The target is a bacterial protein of the DUF488 family, or possibly one domain of it, with this sequence: MPKAQSRVRVKRVYDDPERDDGFRVLVDRLWPRGLSRERAAVDLWLKEVAPSTELRRWYHAHLERWDEFRKRYESELERGGALGELLAVVREHSKDGGVTLVFGSRDVEHNHALVLRDALSGGGAKRQGG

Its binding site is rich in positive charge. Loops supply Arg29, Leu30, Trp31, Arg33, Gly34, Leu35, Ser36 and Trp45, while helices supply Arg37, Lys47, Thr53, Glu54, Arg56 and Arg57.

The starting design is a 68-residue minibinder that meets this site with its first and third helices: QERPLSLDLQDYLEDFAKDYPEQAAKVRERYNKGEIDEKKAIRIMEGMMYKGLSPKEFEAHMEEVVNQ

The two are predicted to dock like this:
């Protein structure tokens, strides 16, 4: 089980906000359809950490290839600085109720927010930028 | 004359058009005429999707962004 931490949670942005969500970070590139800023209760929209539009579109056409999506998305995260920015946010809020990554996808078992959560909690040694 | 769309702008327009097809066409037209760049086009669409502007408020919002 994860020990130390700044536990990072994931939740669909369309589920009701709850106090235990802590600091809510939207990790989609596009704003969720049908939700106002007030209803979404998003504290930070960090669209730079989302998969590239090219990768997202490719995956929507190849849903059976989750493992390939995961690897390609991890590669994108390694090349950019946005994962480091997200990590800094997680560390900043570790004592204030933590962070919840919110996402729009209806697939709660195969989505990019899970990849982000894993990168922030398990693979931290590789991407511990600031 | 048609201006090429970046993949990001194409994605925004397609998603926006699902709820606001007439407004999407107007944003595309302004972009084609060179009156707005990609960032302005996205800002116009975000006024409705993120900031909650209604279709009734759209024209004034678009003109405001165009004239910046």
């Amino acid at each position: 089980m994860p020990k130390a931490q700044s536990r990072v949670r994931v939740k669909r942005v369309y589920d009701d906000p709850e106090r235990d969500d802590g600091f809510r970070v939207l990790v989609d590139r596009l704003w969720p359809r049908g939700l106002s800023r007030e209803r979404a209760a998003v504290d930070l929209w960090l669209k730079e950490v989302a998969p590239s539009t090219e990768l997202r579109r490719w995956y929507h056409a190849h849903l059976e290839r989750w493992d390939e999506f995961r690897k390609r998305y991890e590669s994108e995260l390694e090349r950019g600085g946005a994962l480091g920015e997200l990590l800094a946010v997680v560390r900043e809020h570790s004592k204030d109720g933590g962070v919840t990554l919110v996402f729009g996808s209806r697939d709660v078992e195969h989505n990019h927010a899970l990849v982000l959560r894993d990168a922030l909690s398990g693979g931290g040694a590789k991407r511990q930028g600031g | 004359q048609e201006r090429p769309l970046s993949l990001d702008l194409q994605d925004y327009l397609e998603d926006f058009a699902k709820d606001y097809p007439e407004q999407a066409a107007k944003v595309r037209e302004r972009y084609n005429k060179g009156e707005i760049d990609e960032k302005k086009a996205i800002r116009i669409m975000e006024g409705m999707m993120y900031k909650g502007l209604s279709p009734k408020e759209f024209e004034a919002h678009m003109e405001e962004v165009v004239n910046q």

Each mutant is compared with the baseline, the best design so far. All structures and outcomes are computed, and none is confirmed by experiment.

What does D8G/D19Q do to the binder's first helix, where Asp8 hydrogen-bonds to target Thr53 and Asp19 forms a salt bridge with target Arg33?

Result: Predicted affinity decreases, and the binder cannot be placed reliably. Either lost contact could be responsible, as could glycine's tendency to loosen a helix.

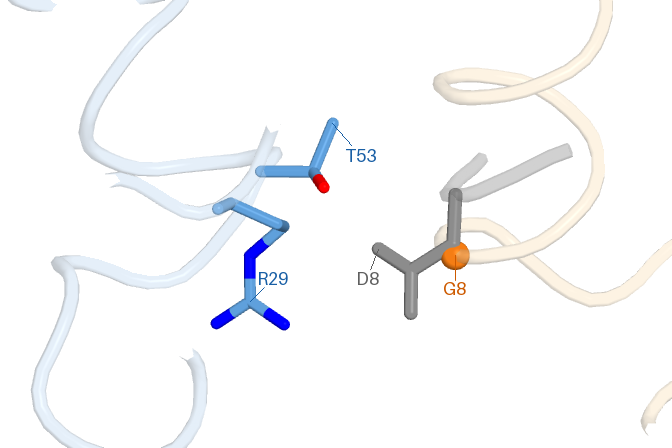
D8G beside target Arg29 and Thr53, with the old side chain gray, the new one orange and target residues blue. In every panel, a dashed line is a polar contact in that particular model; the text counts only contacts that most of the models share.

Binder Asp11 rests against target Thr53 and forms salt bridges with Arg56 and Arg57. How does D11T fare?

Result: The change is predicted to be harmful. No dependable arrangement emerges, but neutral threonine presumably cannot replace a carboxylate beside these arginines.

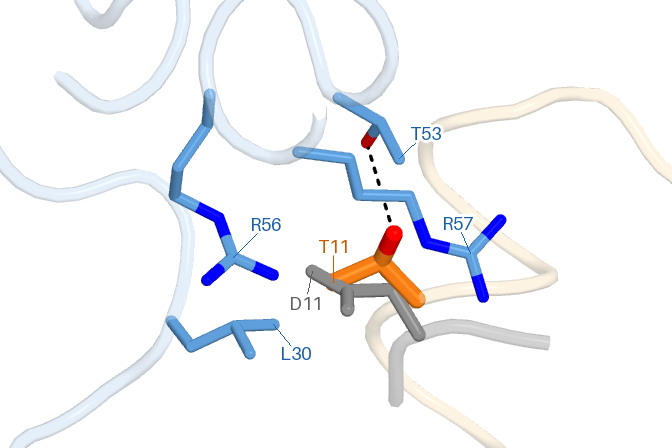
D11T with target Leu30, Thr53, Arg56 and Arg57.

What if D8K reverses the charge of the aspartate that bonds to target Thr53?

Result: The modelled interface deteriorates sharply. The lysine's contacts are uncertain, though repulsion from this positive site is a plausible cause.

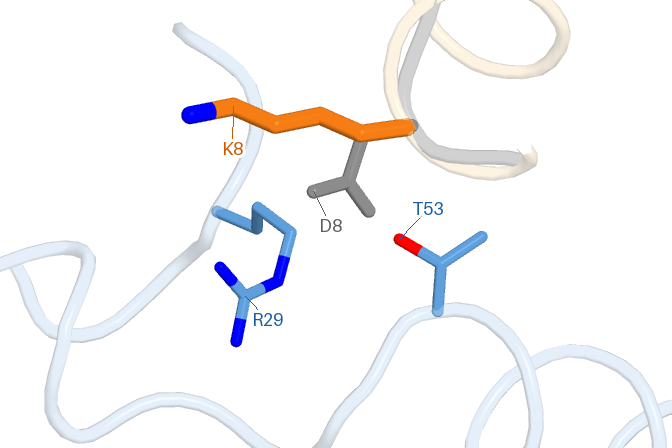
D8K laid onto the baseline's pose, near target Arg29 and Thr53.

And what if D8Y replaces that same partner of Thr53 with an aromatic ring?

Result: This is predicted to be harmless but no gain, so the start remains the baseline. Tyr8 lies against target Arg29, Leu30 and Thr53 and hydrogen-bonds to the Arg29 backbone. Meanwhile, binder Leu7 and Asp11 leave Thr53, and binder Glu14 loses its salt bridge to target Arg57. Gains and losses appear to cancel.

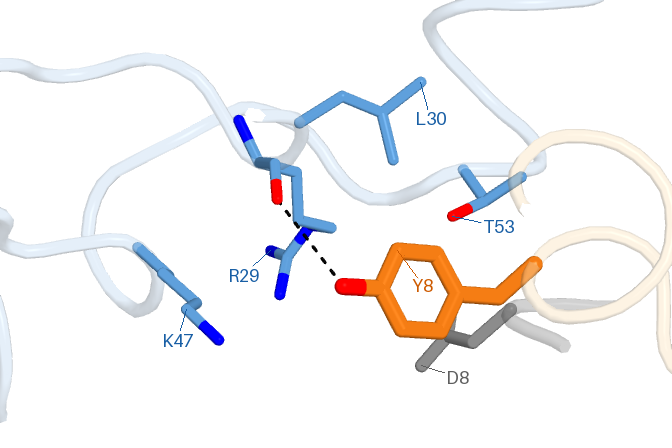
D8Y among target Arg29, Leu30, Lys47 and Thr53.

Farther along the first helix, binder Lys18 leans on target Arg33. What follows from K18L?

Result: Leucine is expected to reduce affinity, and the binding geometry is unresolved. Removing a positive charge beside an arginine might seem useful, so the contacts do not explain this outcome.

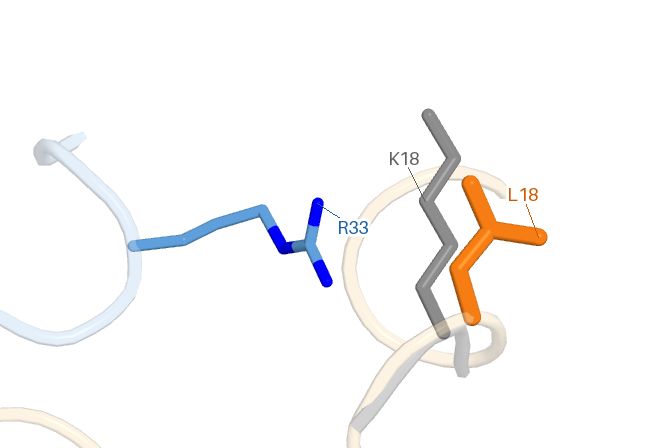
K18L superimposed on the baseline's pose, beside target Arg33.

How does K18S/M49I compare, replacing both that neighbor of Arg33 and third-helix Met49, whose backbone hydrogen-bonds to target Trp31?

Result: The pair is predicted to weaken binding and yields no trustworthy placement. Serine and isoleucine both suit helices less well than the residues they replace, but neither can be singled out.

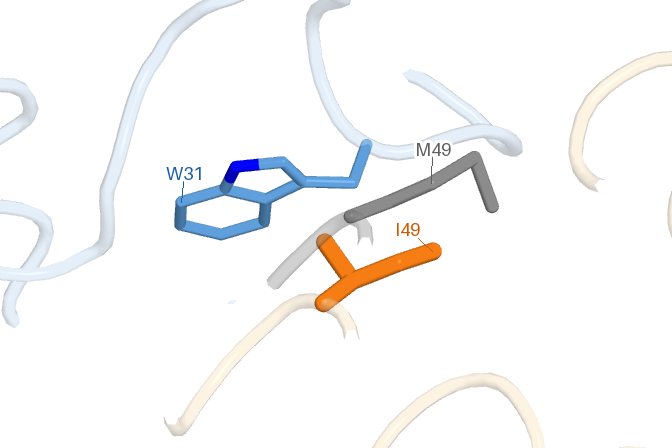
M49I next to target Trp31.

Binder Asp8 bonds to target Thr53, whereas binder Gln10 only grazes target Arg57. What happens with D8T/Q10M?

Result: The modelled interface deteriorates. With two changes together and no reliable structure, the cause stays open.

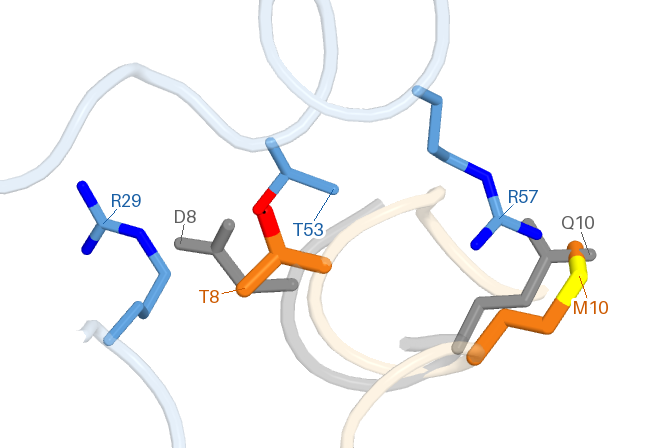
D8T/Q10M with target Arg29, Thr53 and Arg57.

What does D11Q do, putting an amide in place of the acid paired with target Arg56 and Arg57?

Result: Predicted affinity decreases greatly, and the complex has no well-defined geometry. Glutamine and threonine can both form hydrogen bonds, so their shared outcome suggests that this position needs aspartate's charge, and perhaps its shape.

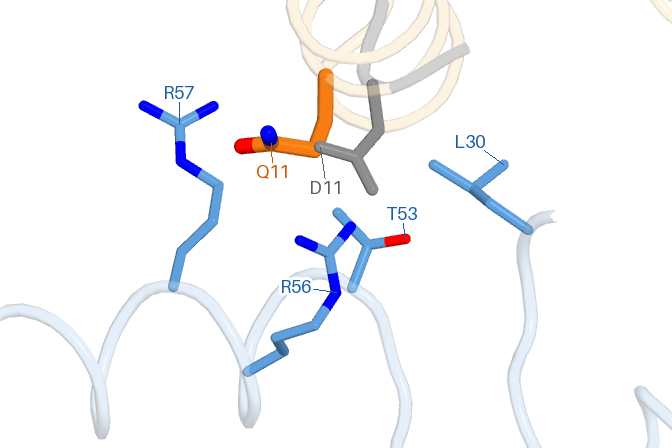
D11Q with target Leu30, Thr53, Arg56 and Arg57.

Binder Asp19 pairs its charge with target Arg33. What is the effect of D19F?

Result: The mutant is predicted to weaken binding. The ring's position is uncertain, and although aromatics can stack on arginine, the salt bridge seems more valuable here.

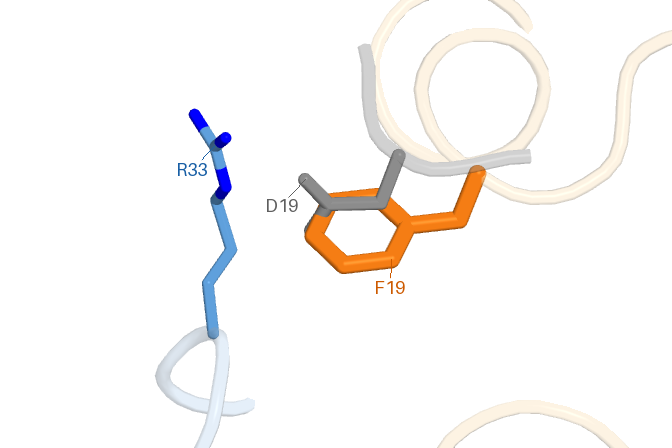
D19F beside target Arg33.

In the third helix, binder Glu46 touches target Trp45 and forms a salt bridge with Lys47, while the binder's Met49 backbone bonds to target Trp31. What about E46R/M49I?

Result: Together the changes are predicted to be harmful, leaving the binder's placement in doubt. Arg46 may repel Lys47, although Ile49 could share the blame.

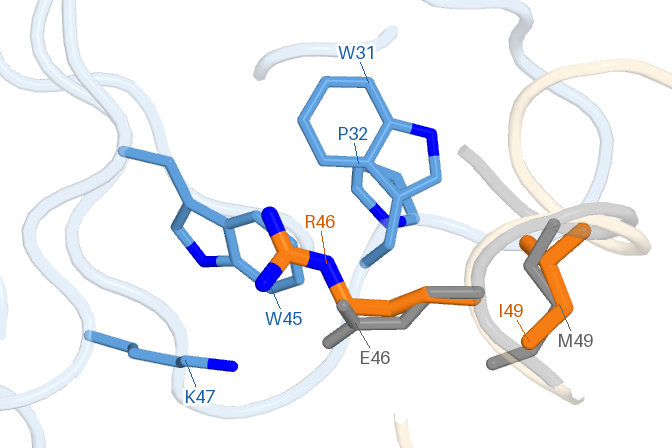
E46R/M49I laid onto the baseline's pose, with target Trp31, Pro32, Trp45 and Lys47.

Binder Tyr12, in the first helix, sits against target Leu30 and hydrogen-bonds to Lys47 and the Arg29 backbone. How does Y12V fare?

Result: The modelled interface improves greatly, and this mutant becomes the baseline. Val12 merely brushes Leu30, but binder Asp11 now contacts that leucine, and binder Gln10 hydrogen-bonds to target Arg57. Binder Leu7, Asp11 and Glu14 lose their respective contacts with target Glu54, Thr53 and Arg57. These exchanges do not readily explain so large a gain; perhaps the smaller side chain lets the helix settle more comfortably.

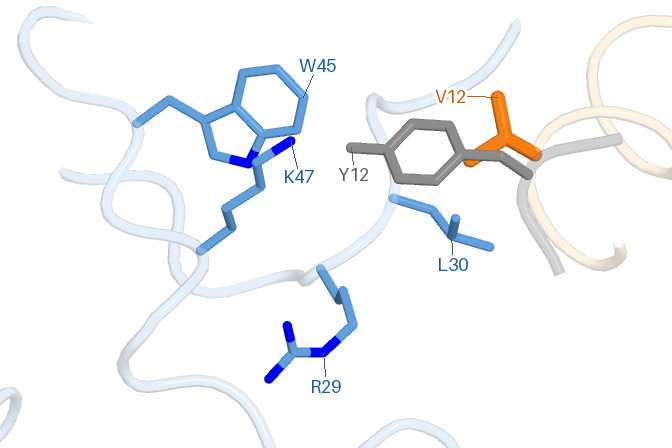
Y12V among target Arg29, Leu30, Trp45 and Lys47.

With Val12 in place, first-helix Asp15 rests on target Arg33. What does D15G do?

Result: Glycine is expected to reduce affinity severely, and no clear binding mode emerges. Deleting the side chain probably costs both contact and helix stability.

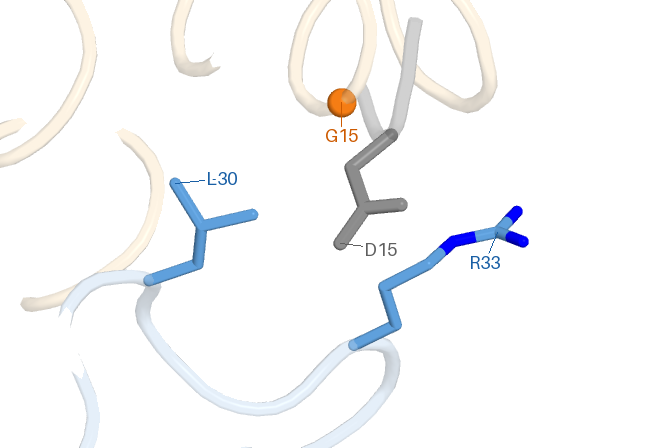
D15G near target Leu30 and Arg33.

Binder Tyr50, in the third helix, contacts target Trp31 and Arg37, with hydrogen bonding to Arg37 that includes a link between backbones. Binder Lys56, in the fourth helix, has no lasting target contact. What comes of Y50M/K56E?

Result: Predicted affinity increases, and both changes join the baseline. Met50 keeps the backbone link and nestles against target Trp31 and Trp45, while Glu56 still finds no steady partner. Flexible methionine may fit the tryptophans better, and glutamate may complement the site's overall charge, but their contributions cannot be separated.

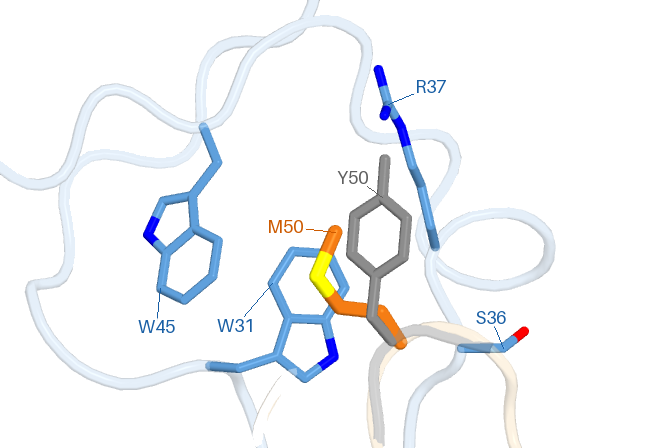
Y50M with target Trp31, Ser36, Arg37 and Trp45.

What if D15H puts a histidine where binder Asp15 meets target Arg33?

Result: The change is predicted to be helpful and is carried forward. His15 contacts target Leu30 as well as Arg33 and hydrogen-bonds to the Trp31 backbone. Binder Asp11 regains target Thr53, and binder Glu14 recovers its salt bridge with target Arg57. The ring probably suits this loop because it offers both a flat surface and a polar nitrogen.

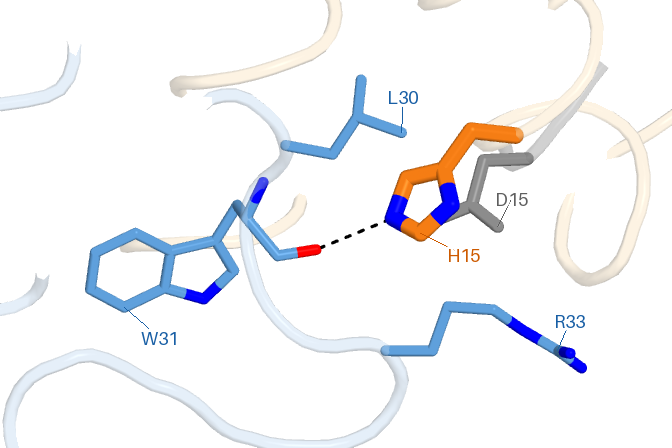
D15H with target Leu30, Trp31 and Arg33.

Binder Glu14 now pairs with target Arg57, and binder Glu46 pairs with target Lys47 while touching Trp45. How does E14Q/E46Y compare?

Result: It is expected to reduce affinity, so the baseline stands. Gln14 and binder Gln10 hydrogen-bond to Arg57, Tyr46 lies against target Trp31 and Trp45, and binder Met49 reaches target Arg33. These contacts apparently fail to repay the lost salt bridges, though neither change is tested alone.

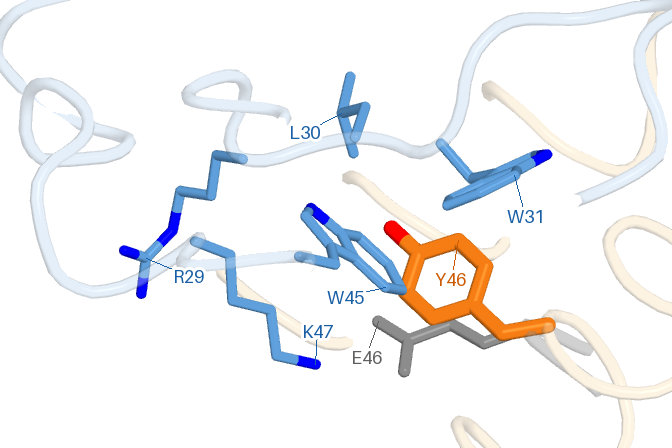
E46Y among target Arg29, Leu30, Trp31, Trp45 and Lys47.

What about E14A/I42Q, which replaces that same partner of Arg57 along with third-helix Ile42, a residue just skimming target Lys47?

Result: Predicted affinity is essentially unchanged, and the mutant is not kept. Ala14 has no persistent contact, and Gln42 remains marginal. Binder Gln10 gains a hydrogen bond to Arg57, while binder Leu7 loses target Thr53 and binder Asp11 loses target Leu30 and Thr53. The Glu14 salt bridge thus looks dispensable, at least in this combination.

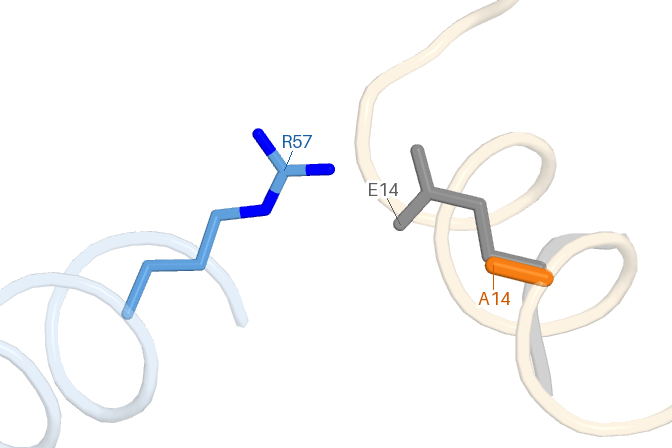
E14A beside target Arg57.

Binder His15 touches target Leu30 and Arg33 and bonds to the Trp31 backbone. What does H15E do?

Result: The modelled interface deteriorates. Glu15 hardly reaches Leu30 or Arg33, and the backbone bond disappears. Binder Gln10 gains a hydrogen bond to target Arg57, but binder Leu7, Asp11 and Glu14 lose their respective contacts with target Glu54, Thr53 and Arg57. Fit seems to matter more here than negative charge.

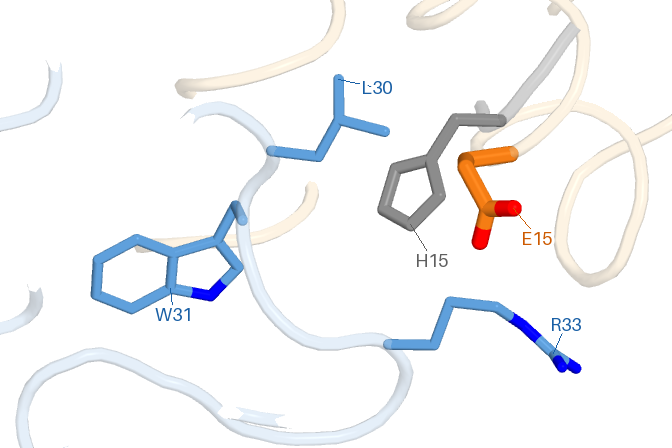
H15E with target Leu30, Trp31 and Arg33.

The best design overall is Y12V/D15H/Y50M/K56E, whose predicted affinity is far above that of the start: QERPLSLDLQDVLEHFAKDYPEQAAKVRERYNKGEIDEKKAIRIMEGMMMKGLSPEEFEAHMEEVVNQ

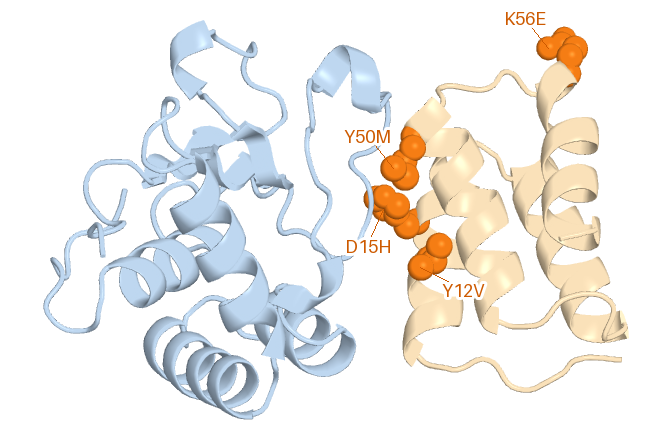
The whole final complex, with the target pale blue, the binder pale orange and side chains that differ from the start as orange spheres.

What, then, does this target want from a binder? The predictions favor acids at particular places: binder Asp11 facing target Arg56 and Arg57, binder Asp19 facing target Arg33 and, less certainly, binder Glu46 facing target Lys47. Near the target's Leu30 and Trp31 loop, they favor compact valine over tyrosine at binder position 12 and a hydrogen-bonding histidine ring at 15. In the third helix, binder Met49 and Met50 cover target Trp31, with Met50 also reaching Trp45, although its benefit is seen only alongside Glu56.

The predictions argue against lysine at binder position 8, neutral replacements at 11 or 19, leucine at 18, and glycine or glutamate at 15. They favor matching the site's charge where the side chain also fits, and they can prefer a small residue to one with a richer set of contacts.